Scientist: The target is a DUF2867 domain-containing protein from Burkholderiales: MTLLRCAPPIQSRIHQNLAGADFADCYQFADPWPEHTALQAYLALAARTPGWMNALMALRNQTVRLVGLKHLGGMAPNQPAKPADAYRMGERVGIFSLLHAQADEVILFDDDKHLRVELSLFKHQVQGRAMVSLSTVVHIHNRLGKVYMAVVGPVHQRIVPLMLAQVVHG

The starting design is a 70-residue minibinder: DDDDEEEERLIREFNRRMTDLIDEAERKGIGDEFLFVMYFMFTEAFKADDDPLEGFKVFIEMFEEYLKSQ

This is the structural model for those sequences.
């Protein structure tokens, strides 16, 4: 089972949002949840709590050594996710808000004064195989958004394949 | 014009240093946890601070120093 780096699929709703994007990527893999809706698949993916979350909680507890940080608290990812059919359009799903939800594609977003991030999980067929395409699309609004993406962009490009490797095969 | 050039230089510098950091961590066999810690800290500083540039510089230096000690 392979993880492919590609462009967001032309059939996906997220593809329409590529205009003017400052960053876009897509990772495609065999659909491990063929019986799930796109939102159910997203929630299943998000529910996989990697060991790095435990490490982040430990690091937060030792914040005195990280001079210059104003705020590490306030993150509490311990609330269980509710069932997919309980979410409404515009509602928060973790740190994102629900923008689009169909059986084959869910799009979540966060839009602030610095940048807009859109995340899409698109379920589709490629050569008769059920596939998932996970896309990230970013529109930068200002200079600080550019600085942020310069810093986290390289990390994002390494983190996403690592997260998905746990899903595809450990 | 001078502000635009300084901004672009800083963006290129941050991108280069972050890429070098990640490459070095991989060469030293430092685990995935390091990547997630970096992502979390930069993102939290960005969300929490109206001007996170100083914090970003401090964090890059701290991660670079950590890797030298490994």

Where do they meet?

Colleague: The binder's three helices cover a largely hydrophobic surface formed by the target's helical stretch from Arg143 to Met163 and the helix bearing Trp52 and Leu56. All structures and outcomes here are computed estimates, with nothing measured. Each candidate is compared with the parent, the best design so far.

Scientist: Take E7I with E44D. Binder Glu7 forms a salt bridge with target Arg143, while Glu44 grazes target His71 and Met75.

Colleague: The pair is predicted to be beneficial and becomes the parent. Ile7 still rests against Arg143, and Asp44 settles against His71. Nonpolar contact with the arginine's long side chain may make up for the lost bridge.

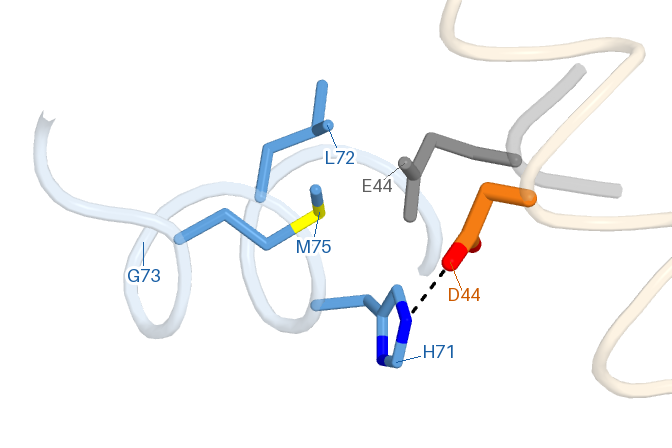
E44D near target His71 and Met75, with the old side chain gray, the new one orange and target residues blue. In every panel, a dashed line is a polar contact in that particular model; a bond that most other predictions lack is treated as absent in the text.

Scientist: What about V37L and Y39R? On helix 2, Val37 touches target Leu56 and Leu59, and Tyr39 touches target Val152 and Ile159.

Colleague: They are predicted to impair binding severely, leaving no reliable pose. Burying arginine's charge among hydrophobic residues is a plausible cause.

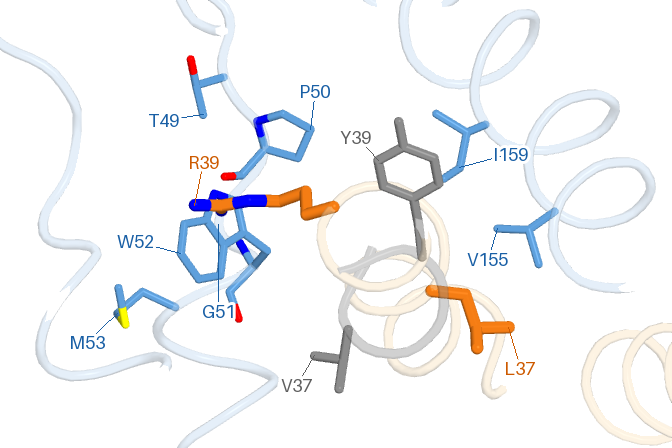
V37L and Y39R overlaid on the parent's pose, near target Trp52, Val155 and Ile159.

Scientist: Suppose that tyrosine changes through Y39M, alongside E26D. Glu26 pairs with target Arg158.

Colleague: This candidate is predicted to bind far worse, and its placement is uncertain. The shorter aspartate may fall short of Arg158, though methionine could contribute too.

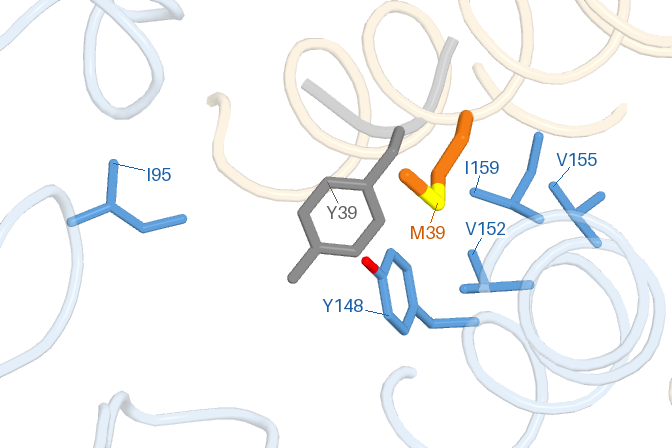
Y39M beside target Val152, Val155 and Ile159.

Scientist: And L35H with F63L? Leu35 lies against target Arg158 and Ile159, while Phe63 has no lasting target contact.

Colleague: The predicted effect is deleterious. His35 touches target Val155 and Arg158 but leaves Ile159, and helix 1 loses contacts despite new salt bridges elsewhere. A polar ring may suit this spot poorly, or Leu63 may alter the binder's own packing.

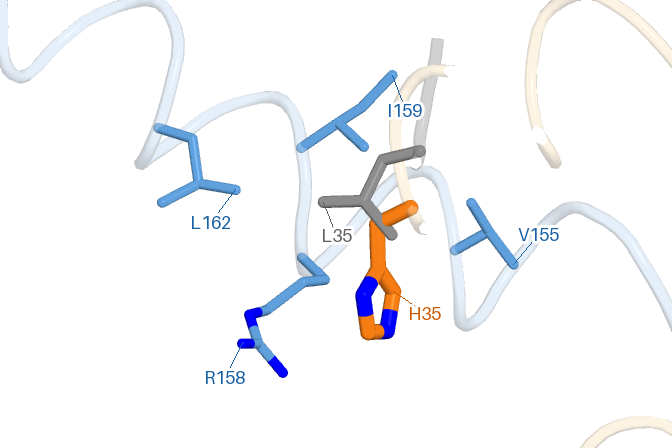
L35H among target Val155, Arg158 and Ile159.

Scientist: How about L35R at the same spot, with F36M? Phe36 contacts target Pro50, Trp52, Ile159 and Met163.

Colleague: Together they are predicted to be very harmful, and no convincing complex emerges. Arg35 would put a positive charge beside target Arg158, while Met36 gives up a broad aromatic face.

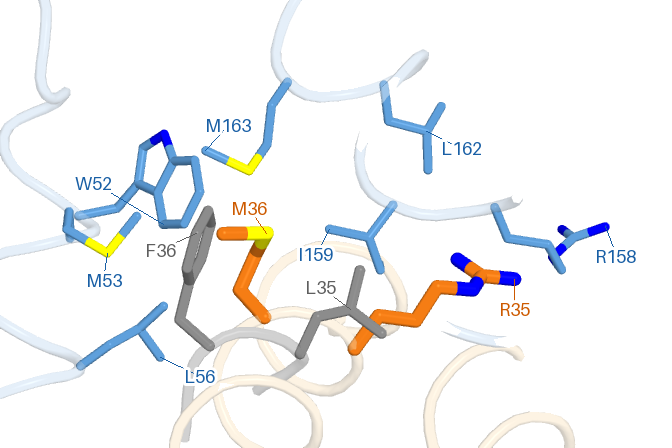
L35R and F36M near target Trp52, Arg158 and Ile159.

Scientist: Consider I22M and M38P. Ile22 sits on target Pro154, Val155 and Arg158, and Met38 only brushes Val155.

Colleague: Binding is predicted to be much worse, with no dependable pose. Proline lacks the backbone NH that a helix needs, so it probably disrupts helix 2.

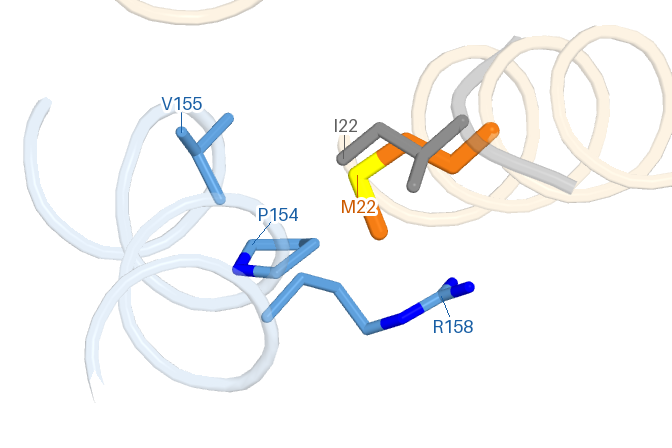
I22M overlaid on the parent's pose, by target Pro154, Val155 and Arg158.

Scientist: What of F46L and K47Y? Phe46 meets target His114, Leu144 and Tyr148, and Lys47 forms salt bridges with target Asp110 and Asp112.

Colleague: These are predicted to improve binding, and both carry forward. Leu46 keeps the same partners. Tyr47 hydrogen-bonds to Asp112 and lies against it and His114, while binder Asp44 gains a bridge to target Arg60. Tyrosine may suit this loop by offering both a ring and a polar tip.

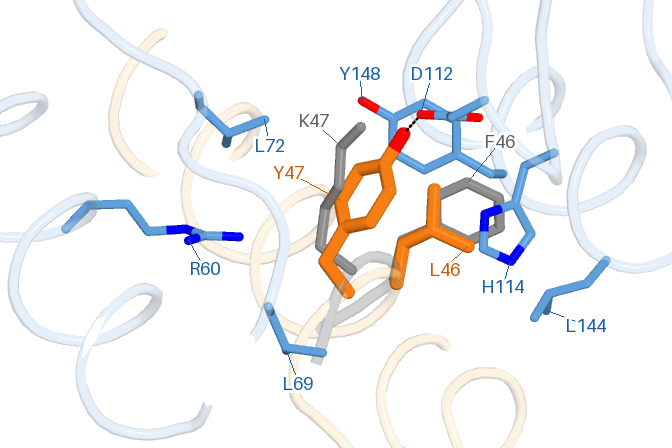
F46L and K47Y near target Asp112, His114 and Tyr148, with the earlier binder overlaid on the new pose.

Scientist: Then T43I with Y47M? Thr43 hydrogen-bonds to target Tyr148, and Tyr47 has those loop contacts.

Colleague: That combination is predicted to be strongly deleterious, and the pose becomes unreliable. Both hydroxyls disappear, probably leaving polar target groups without partners.

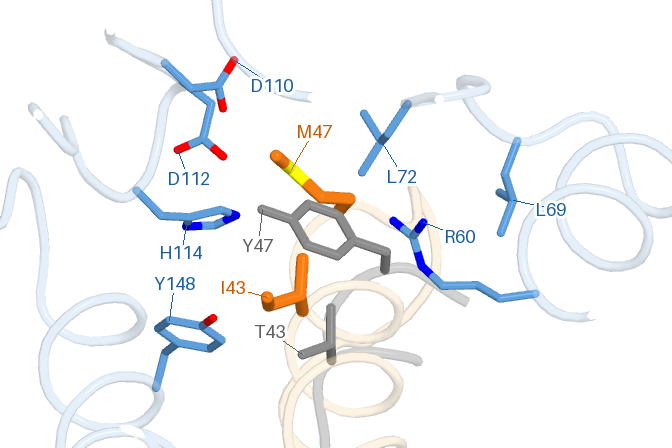
T43I and Y47M near target Asp112, His114 and Tyr148.

Scientist: Take L35M and F56G. Leu35 now touches target Val155, Arg158 and Ile159, and Phe56 on helix 3 covers target Val147 and Tyr148.

Colleague: The prediction is far worse binding, with no settled placement. Glycine removes the ring and tends to destabilize helices, which could overshadow any effect of Met35.

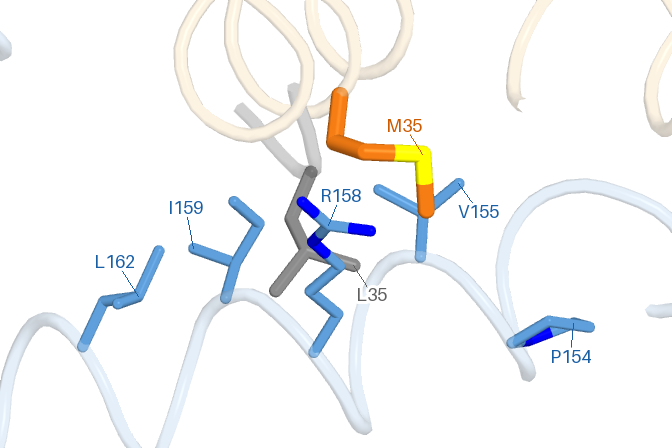
L35M beside target Val155, Arg158 and Ile159.

Scientist: And F40L with F42Y? Phe40 rests on target Leu56 and Met57, and Phe42 on target Val151 and Val152.

Colleague: They are predicted to impair binding greatly. Yet both keep their partners, and Leu40 adds target Arg60, so the contacts don't explain it. Burying tyrosine's hydroxyl against valines is one possibility.

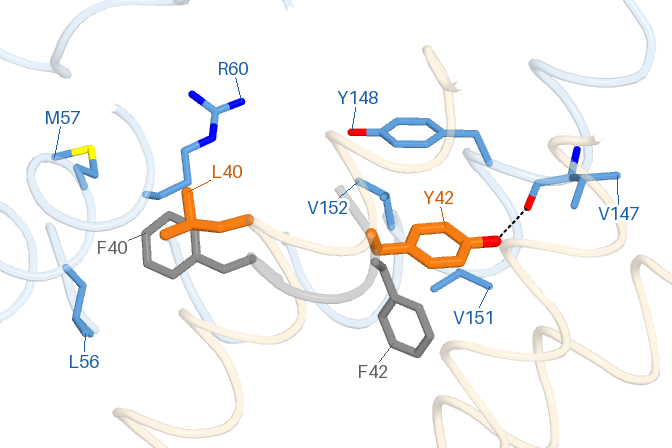
F40L and F42Y near target Leu56, Met57, Val151 and Val152.

Scientist: What about I7W and E33D? Ile7 contacts target Arg143 and Val147, and Glu33 leans on target Trp52.

Colleague: The pair is predicted to be neutral, so the parent stays. Trp7 keeps the same neighbors, while Asp33 hardly reaches Trp52. This edge seems to accept bulk without rewarding it.

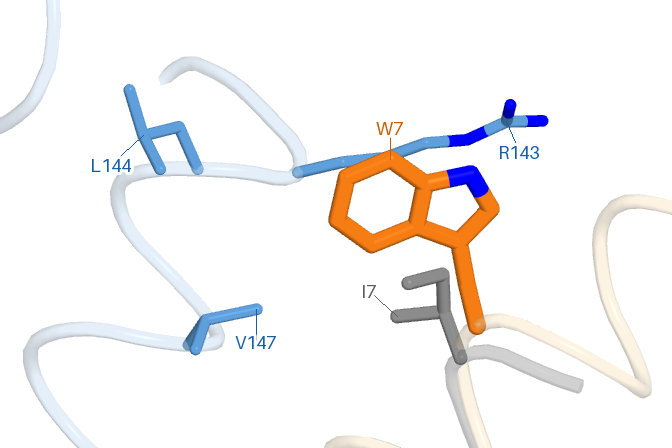
I7W beside target Arg143 and Val147.

Scientist: Consider F40W and L46Q. Phe40 lies on target Leu56 and Met57, and Leu46 on target His114, Leu144 and Tyr148.

Colleague: Here the mutations are predicted to be harmful. Trp40 trades its partners for target Arg60, and Gln46 retains only Tyr148. Lost hydrophobic packing at either position could be responsible.

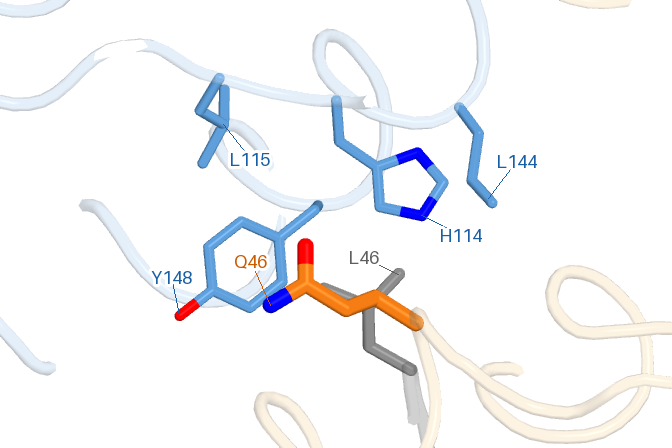
L46Q near target His114, Leu144 and Tyr148.

Scientist: How do E33A and F56L fare? Glu33 touches target Trp52, and Phe56 covers target Val147 and Tyr148.

Colleague: The candidate is predicted to bind worse. Ala33 still meets Trp52, but Leu56 only skims its partners. As with glycine, a smaller residue seems unable to fill the ring's space.

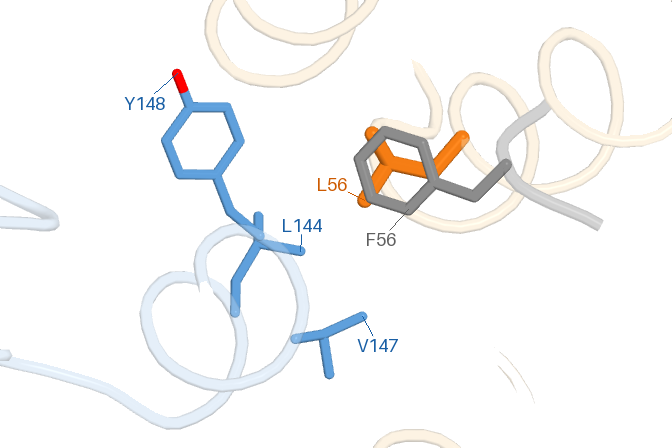
F56L beside target Val147 and Tyr148.

Scientist: And D32L with T43D? Asp32 touches target Leu162, and Thr43 hydrogen-bonds to target Tyr148.

Colleague: This pair is predicted to be helpful and makes the new parent. Leu32 nestles against target Met53, Ile159 and Met163. Asp43 keeps the hydrogen bond and adds a salt bridge to target Arg60. Each appears to match its surroundings better, though their contributions can't be separated.

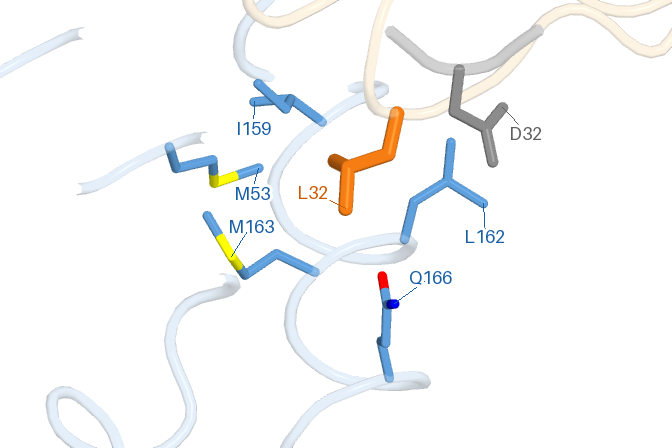
D32L among target Met53, Ile159, Leu162 and Met163.

Scientist: What about M18A with Y39M? Met18 contacts target Val151 and Pro154, and Tyr39 now touches only target Val152.

Colleague: They are predicted to be harmless but no improvement, so neither is kept. Ala18 retains Val151, and Met39 reaches Val152 and target Ile159. That points toward E26D in the earlier Y39M candidate, although the parent differs.

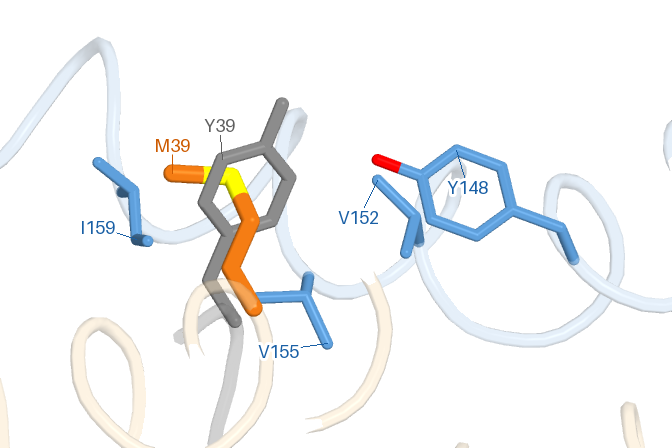
Y39M near target Val152 and Ile159.

Scientist: And N15K with I22V? Asn15 hydrogen-bonds to the backbone of target Ala150, and Ile22 sits on target Pro154, Val155 and Arg158.

Colleague: The predicted effect is neutral, and the parent stands. Lys15 loses the hydrogen bond, while Val22 keeps its partners. That bond therefore looks dispensable.

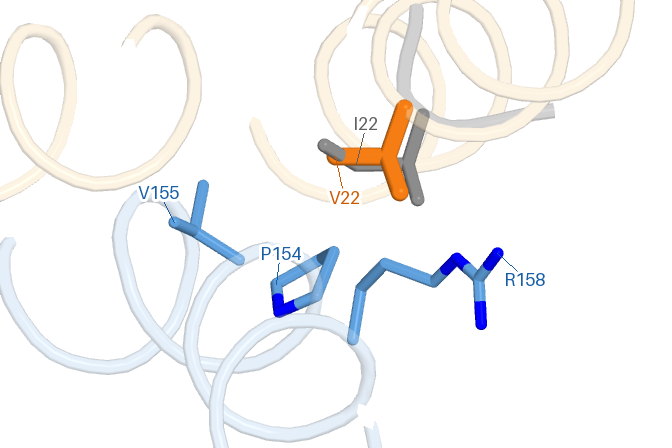
I22V beside target Pro154, Val155 and Arg158.

Scientist: Which design comes out best?

Colleague: The one carrying E7I, D32L, T43D, E44D, F46L and K47Y. It has a confident modelled interface and is predicted to bind far better than the start: DDDDEEIERLIREFNRRMTDLIDEAERKGIGLEFLFVMYFMFDDALYADDDPLEGFKVFIEMFEEYLKSQ

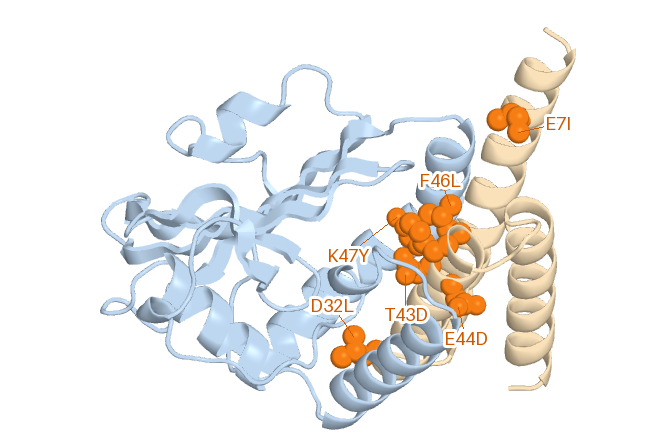
The final complex, with the target pale blue, the binder pale orange and the changed side chains as orange spheres.

Scientist: So what does this target want from a binder?

Colleague: The predictions favor a hydrophobic center with matched polar partners around it. That means leucines at binder positions 32 and 35 near target Ile159, leucine at 46 near target Leu144, and phenylalanines at 36, 40, 42 and 56 over the target's helices. Around these, they favor Glu26 for target Arg158, Asp43 for target Arg60 and Tyr148, and Tyr47 for target Asp112 and His114. Binder positions 7, 15, 18, 22 and 33 look more forgiving.

They disfavor positive or polar replacements on the hydrophobic patches, shrinking Phe56, removing the polar groups at 43 and 47, and putting proline or glycine within helices. Because the mutations come in pairs, each single-position preference remains an inference.